# Shaping a minibinder against a KH domain-containing protein

The target was a KH domain-containing protein, possibly one domain of a longer chain. Its binding site combined helices carrying aromatic and aliphatic side chains with loops bearing basic residues.

Target sequence: MQQTTDQIRNFLQFIALQFIKYPDEAQLKVAEVSDNHIRFRLVLNQNDVAILIGRNGFTASAIRNILKAAAVRDGIQATLQIVSHEEERQRMAAIEAGEIIEELPTDEDIAEQDDENLEEA

Starting minibinder, 88 residues: MSREALREKLREANRKAFPPEVADDEEVIEFFVRLREGGLDLKEDGSLELTVRVLSEIIAASPNLSEEEKRELIARLRREGEEEAARQ

Structure prediction before any mutation:
């Protein structure tokens, strides 16, 4: 499990760096959400969010398919969220204020978030 | 900038982001050089074709995936890219 998480972390960092323009602003946050579910969150410059999501979400969907393939070998579900620093600050503030809790997003929730992020770019 | 100078800048950047085995791999560095030169053949919808090409090379080079997984992911990626391009 730990080896799989590290391999996916390195893979995501490698992929992201192929596309993004501001790598010094990039942060990759990893959390074990449950015994078999690991959440990866890329926090990027707002322009890089749109780039990594891609037209109609194609790039993000492709990256997520690669992640799922790498994780399913060990019975692990891996999810990827791609957000700006502003969105991450807002999420953290809302959690601290008790306005939301951190939950496992569905694939539909992630797609809506990606669409919203593309519109803001 | 000369090609060699670009390679040196890319090595330095890669070492900040990747394990040494990936960051110092000459094939990986050459791939980045080609991306930065814009020398890959691009069509009018080049963002899709470039995305498919870049991700296919990353999958092929991955130390984390079996050869069977690489073939399946690359085939899926190419198929989905063709479907997305057809929507244009």
């Amino acid at each position: 499990m730990q080896q799989t998480t590290d391999q996916i972390r390195n893979f995501l960092q490698f992929i992201a760096l192929q596309f993004i323009k501001y790598p010094d602003e990039a942060q990759l946050k990893v959390a074990e959400v449950s015994d078999n579910h690991i959440r990866f969150r890329l926090v990027l410059n707002q322009n890089d969010v749109a780039i990594l999501i891609g037209r109609n979400g194609f790039t993000a969907s492709a990256i997520r398919n690669i992640l799922k393939a790498a994780a399913v070998r060990d019975g692990i579900q891996a999810t990827l969220q791609i957000v700006s620093h502003e969105e991450e600050r807002q999420r953290m503030a809302a959690i601290e204020a008790g306005e939301i809790i951190e939950e496992l997003p569905t694939d539909e929730d992630i797609a809506e978030q990606d669409d919203e992020n593309l519109e803001e770019a | 900038m000369s090609r060699e100078a670009l390679r040196e800048k890319l090595r330095e950047a890669n070492r900040k982001a990747f394990p040494p085995e990936v960051a110092d791999d000459e094939e990986v560095i050459e791939f980045f050089v080609r991306l930065r030169e814009g020398g890959l053949d691009l069509k009018e919808d080049g963002s899709l074709e470039l995305t498919v090409r870049v991700l296919s090379e990353i999958i092929a080079a991955s130390p984390n995936l079996s050869e069977e997984e690489k073939r399946e992911l690359i085939a899926r990626l190419r198929r989905e890219g063709e479907e997305e391009a057809a929507r244009q």

All structures and binding changes here were predicted by computation, not observed in experiments. Each mutant was made from the best design so far, called the template. Residues of the target are labelled as such; all others belong to the binder.

## 1. Positions 18 and 69

The first mutant changed F to L at position 18 and E to D at position 69. F18, in a loop, had rested against target F14, while E69 in helix 5 formed a salt bridge with target R73.

Predicted affinity decreased, and no reliable binding pose emerged. Both side chains became smaller and may have reached their partners less well.

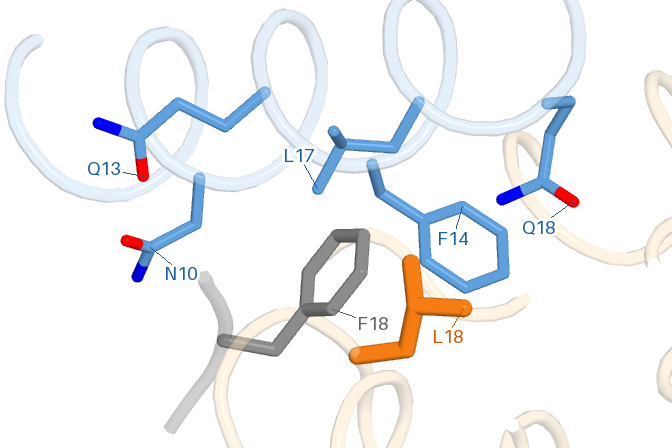
F to L at position 18, overlaid on the template's pose near target F14 and L17, with the old side chain gray, the new one orange and target residues blue. These views use one predicted model apiece and draw its polar contacts as dashes; only those that persist from model to model count as bonds in the text.

## 2. Positions 32 and 73

F to Y at position 32 was paired with L to A at position 73. F32 in helix 3 had touched target F14 and Q18; L73 in helix 5 had met target I66 and A69.

The pair was predicted to be damaging, and the binder's placement was uncertain. Lost hydrophobic bulk or an awkwardly buried hydroxyl could have been responsible.

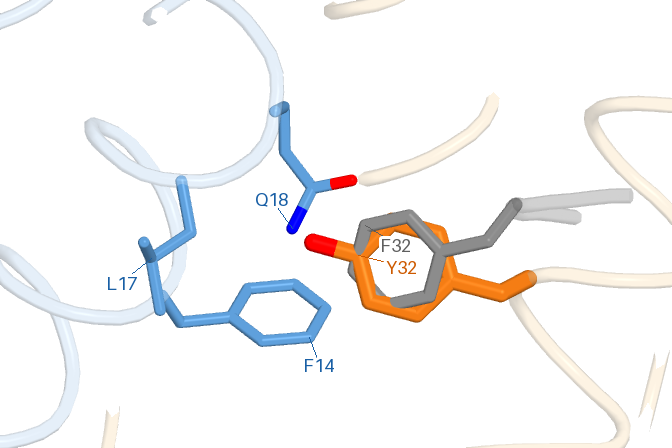
F to Y at position 32, overlaid on the template's pose beside target F14, L17 and Q18.

## 3. Position 58

The mutation I to K at position 58 replaced a helix 4 residue nestled among target F11, F14 and I15.

This mutant was expected to be a weaker binder. It had no dependable pose, plausibly because burying a charge among nonpolar side chains is costly.

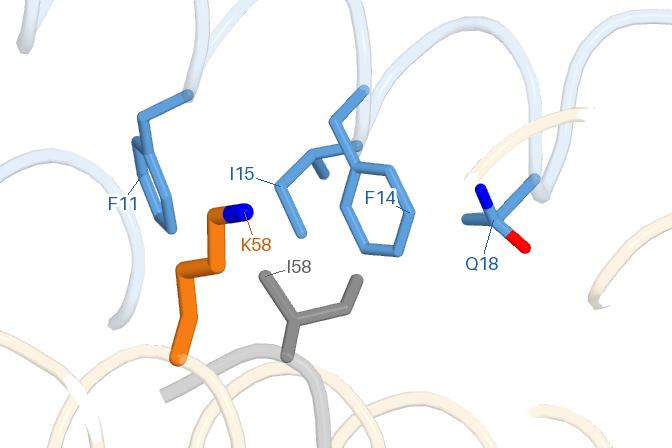
I to K at position 58, with target F11, F14 and I15.

## 4. Positions 18, 52 and 57

This mutant combined F to L at position 18, V to I at position 52 and E to R at position 57. F18 had contacted target F14. In helix 4, V52 had touched target F58, and E57 had no steady partner.

The combination was predicted to be deleterious. Without a trustworthy pose, contacts could not identify the cause.

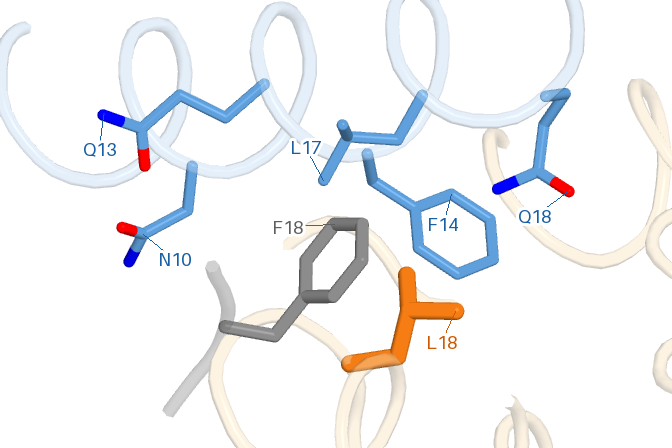
F to L at position 18, superimposed on the template's pose near target F14 and Q18.

## 5. Positions 9 and 18

K to F at position 9 accompanied F to L at position 18. K9 in helix 1 had made no lasting target contact, whereas F18 lay against target F14.

Predicted affinity fell, and the complex was poorly defined. An exposed phenylalanine or the smaller loop residue may have contributed.

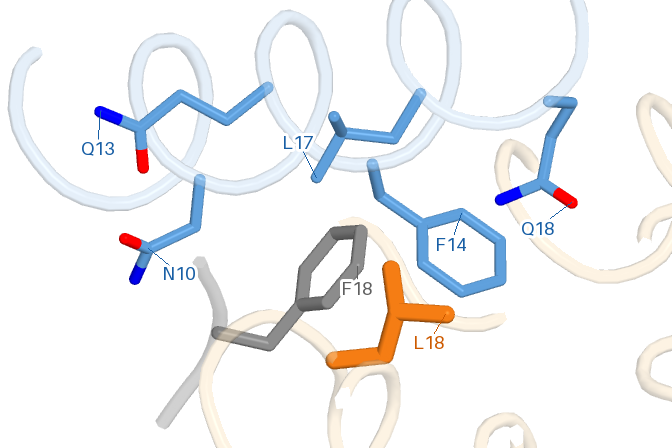
F to L at position 18, laid onto the template's pose beside target Q13, F14 and L17.

## 6. Position 57

E to R at position 57 was next made alone, at a site without steady target contact.

A weaker binder was predicted, again with no reliable pose. Contacts did not explain the loss, but this charge reversal could also have contributed to the result for mutant 4.

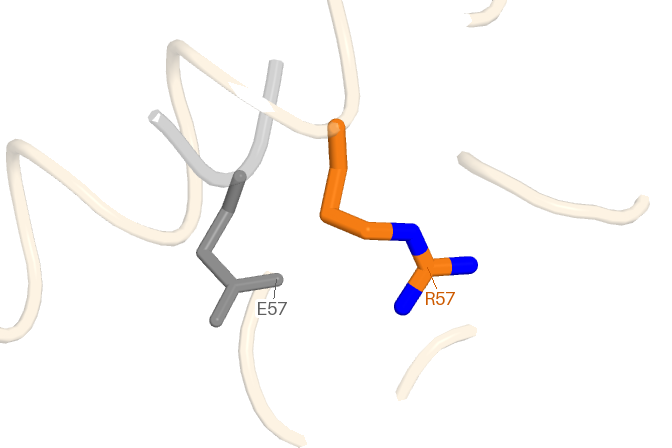
E to R at position 57, overlaid on the template's pose, with no target residue near enough to draw.

## 7. Positions 14 and 64

N to R at position 14 came with N to F at position 64. N14 in helix 1 had lacked a steady partner. Loop residue N64 had touched target Q7 and made a backbone hydrogen bond to target R73.

Predicted affinity increased greatly, and this mutant became the template. R14 hydrogen-bonded to target Q18, while F64 kept the old contacts and added target F11 and A70. Elsewhere, F32 exchanged target F14 for target F19, and R36 bonded to the backbone of target Q18. Longer polar reach and added nonpolar surface may both have helped.

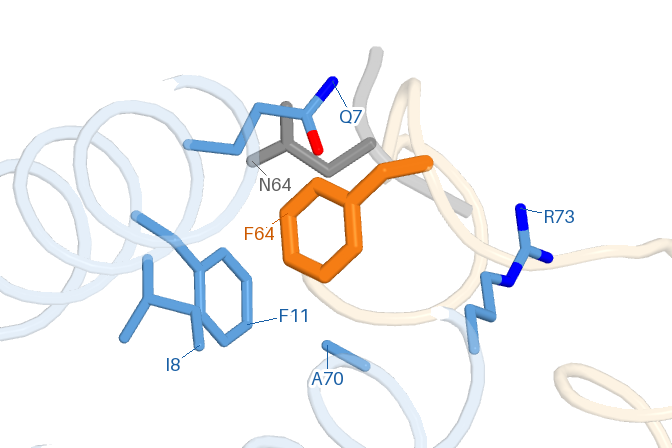
N to F at position 64, with target Q7, F11, A70 and R73.

## 8. Positions 32, 64 and 73

The mutations were F to W at position 32, F to E at position 64 and L to D at position 73. F32 had contacted target Q18 and F19; F64, target Q7, F11, A70 and R73; and L73, target N65, I66 and A69.

The set was predicted to be severely damaging, leaving no credible pose. Carboxylates probably suited these largely nonpolar patches poorly, and tryptophan may have been too bulky.

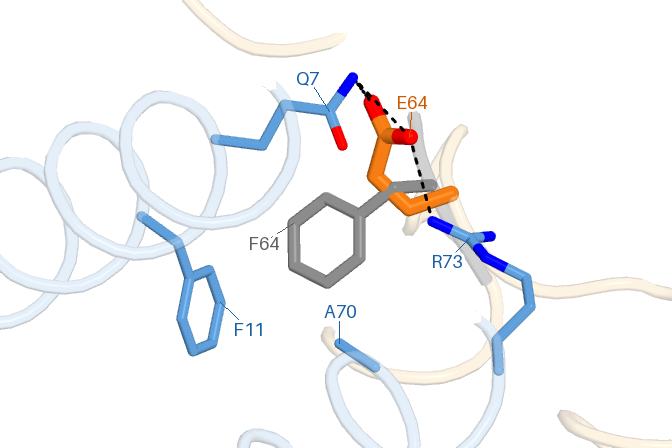
F to E at position 64, with target Q7, F11, A70 and R73.

## 9. Position 13

A to I at position 13 enlarged a helix 1 residue that had no stable target contact.

The mutation was predicted to be beneficial and was carried forward. I13 reached target F14, and R36 gained contact with target K21. The branched side chain probably covered aromatic surface that alanine could not reach.

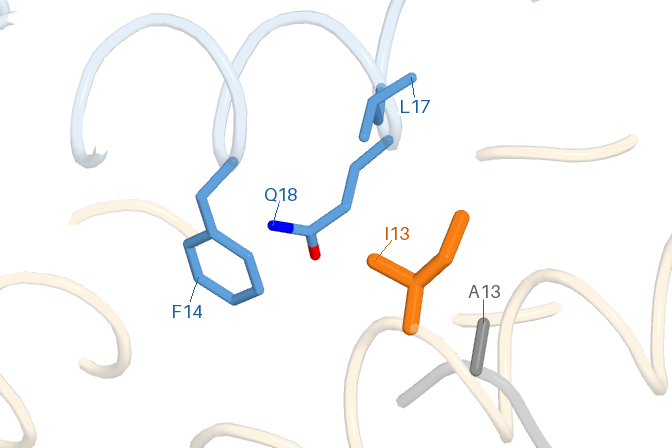
A to I at position 13, with target F14, L17 and Q18.

## 10. Positions 51 and 76

T to W at position 51 was joined by R to H at position 76. T51 in helix 4 had sat against target F58, and R76 in helix 5 had grazed target N65.

Predicted affinity dropped sharply. W51 touched target F58 and T59, and H76 hydrogen-bonded to target N65. However, K43 and D45 lost their bonds to target R55, and L48 left target F58. The large indole may have displaced its neighbours, costing more than it added.

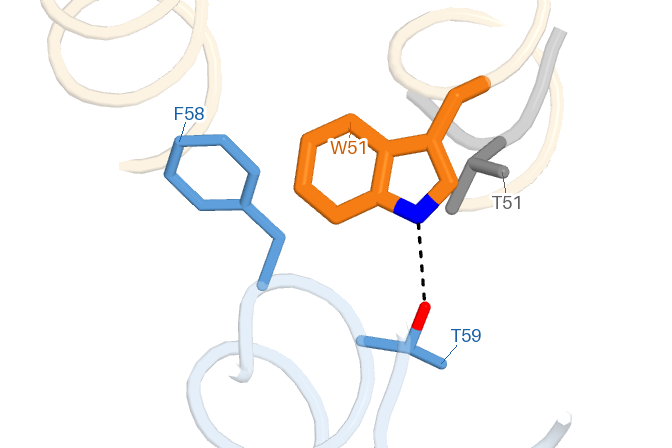
T to W at position 51, with target F58 and T59.

## 11. Positions 18 and 69

F to L at position 18 and E to D at position 69 were now made in the current template. F18 had still touched target F14, and E69 had paired with target R73.

This time the pair was predicted to be advantageous, and both mutations were kept. L18 retained target F14, while D69 lost the salt bridge and only brushed target A69. L40 and L65 gained target A50 and A70, respectively. The contrast with mutant 1 suggested that a better-anchored binder could accommodate smaller side chains: a mutation's effect depends on its background.

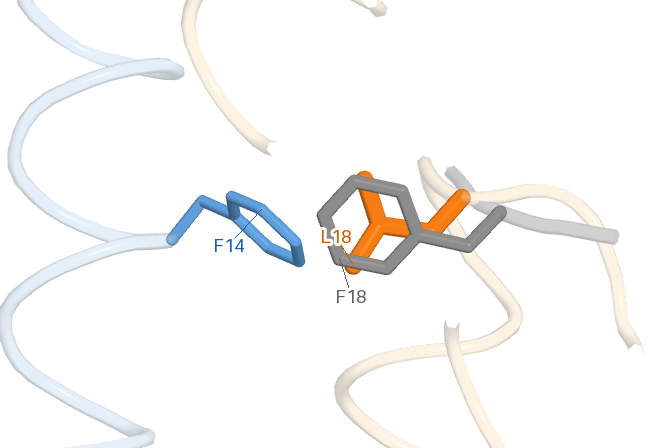
F to L at position 18, with target F14.

## 12. Positions 17 and 36

This mutant carried A to V at position 17 and R to V at position 36. A17 in helix 1 had touched target F14. R36 in helix 3 had hydrogen-bonded to the backbone of target L17, Q18 and I20, and also engaged target K21.

It was expected to be a much weaker binder. Neither valine held a steady target contact. Valine's side chain is short and cannot donate hydrogen bonds, so losing the arginine network was a likely cause, although position 17 may have contributed.

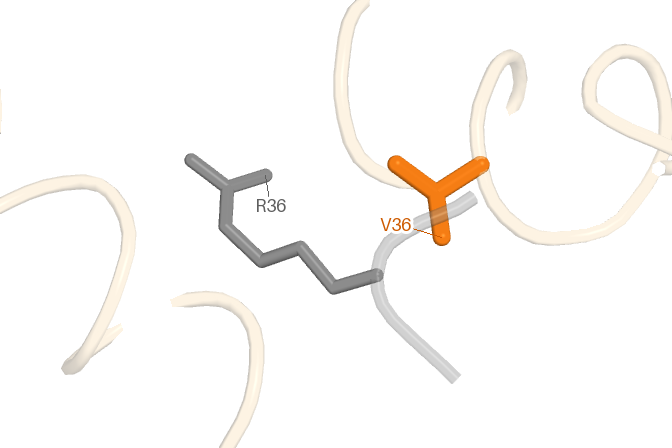
R to V at position 36, with the template laid onto the mutant's pose and no target residue near enough to draw.

## 13. Positions 13, 55 and 88

I to Y at position 13, L to N at position 55 and Q to D at position 88 came together. I13 had contacted target F14 and L17, L55 in helix 4 had skimmed target T59 and A62, and terminal Q88 had touched target R55.

The trio was predicted to be strongly deleterious. N55 hydrogen-bonded to target T59 and D88 paired with target R55, but Y13 kept only target F14. The pose shifted, and R36 lost interactions with target Q18 and K21. The new polar bonds apparently could not offset this disturbance.

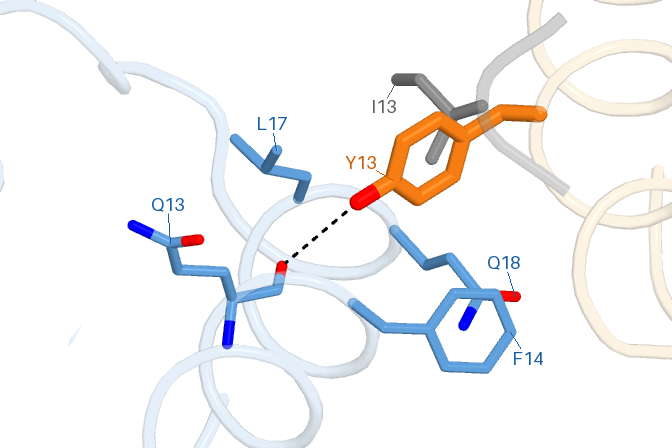
I to Y at position 13, with target Q13, F14, L17 and Q18.

## 14. Position 84

E to D at position 84 shortened a helix 5 residue that had lain against target R55 and N56, hydrogen-bonding to both and forming a salt bridge with the arginine.

Predicted affinity decreased. D84 preserved the salt bridge and the bond to target N56, but lost the close packing and the backbone hydrogen bond. Length therefore seemed to matter alongside charge.

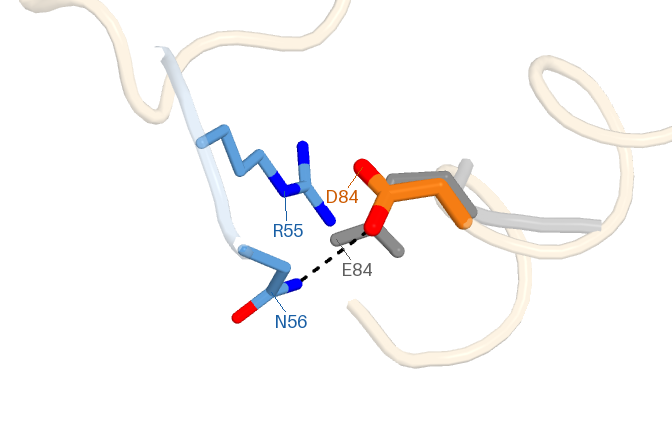
E to D at position 84, with target R55 and N56.

## 15. Positions 43, 64 and 85

The mutations were K to M at position 43, F to Q at position 64 and A to L at position 85. Loop residue K43 had no steady contact in this template. F64 had engaged target Q7, F11, A70 and R73, and A85 in helix 5 had scarcely reached target R55.

This mutant was expected to be a stronger binder and became the template. M43 lay against target R55 and made a backbone hydrogen bond to it, while Q64 and L85 made only glancing contacts. Gains around target R55 may have outweighed the lost aromatic contacts, though no mutation was tested alone.

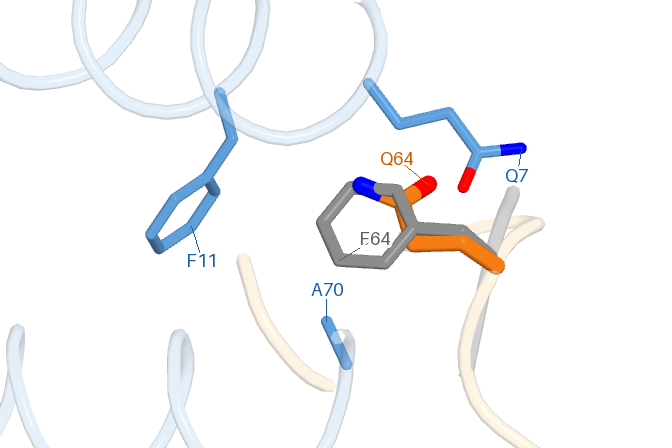
F to Q at position 64, with target Q7, F11 and A70.

## 16. Positions 42 and 76

L to K at position 42 was combined with R to D at position 76. Loop residue L42 had rested on target I51, and R76 had lightly touched target N65.

The pair was predicted to be roughly neutral, and the template was retained. K42 contacted target A50, D76 had no steady partner, and L10 gained target Q18. Lysine's aliphatic stem may have partly replaced leucine.

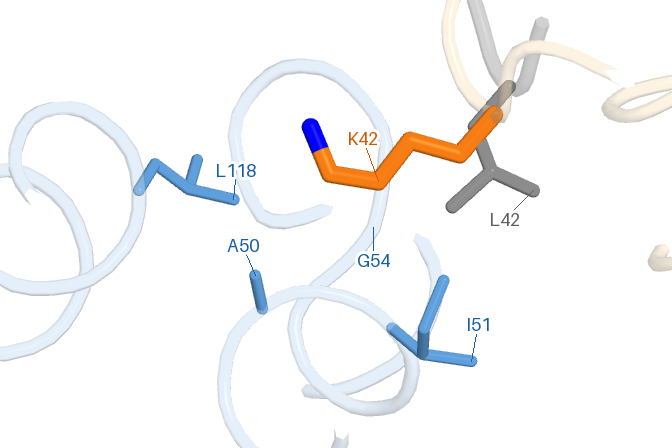
L to K at position 42, with target A50, I51 and G54.

## What the target wants from a binder

Mutant 15 was the best design, with a confidently modelled interface and much higher predicted affinity than the start. It carried the new residues I13, R14, L18, M43, Q64, D69 and L85.

Final sequence: MSREALREKLREIRRKALPPEVADDEEVIEFFVRLREGGLDLMEDGSLELTVRVLSEIIAASPQLSEEDKRELIARLRREGEEELARQ

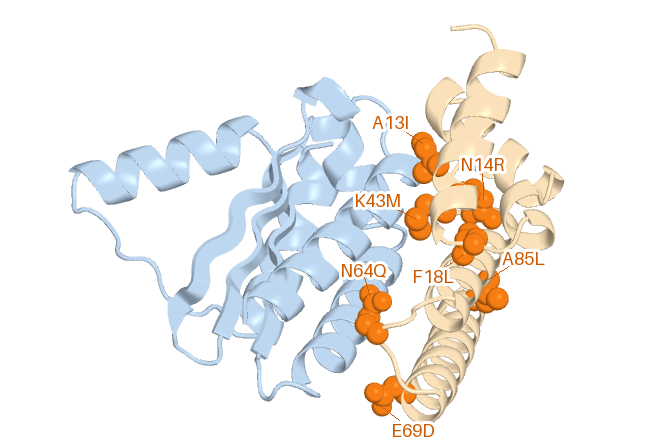
The final complex, with the target pale blue, the binder pale orange and side chains that differ from the start as orange spheres.

The predictions favored broad nonpolar coverage of the target's helices. I13, A17, L18 and I58 surrounded target F14, while F31, F32 and L35 covered target F19. L48, T51, V52 and L77 met target F58, and I59 and L73 met target I66.

Around these patches, they favored polar side chains with sufficient reach: R14 for target Q18, R36 for the backbone near target I20, and glutamate over aspartate at position 84 for target R55 and N56. M43 and D45 also held target R55, and in the final model D69 formed a salt bridge with target R73.

They disfavored lysine at position 58 and arginine at 57. With less certainty, because the mutations came in groups, they also argued against bulky aromatics at 13 and 51, shortening R36, and making L73 small or charged. Overall, they favored new contacts that left the networks around R36 and target R55 intact.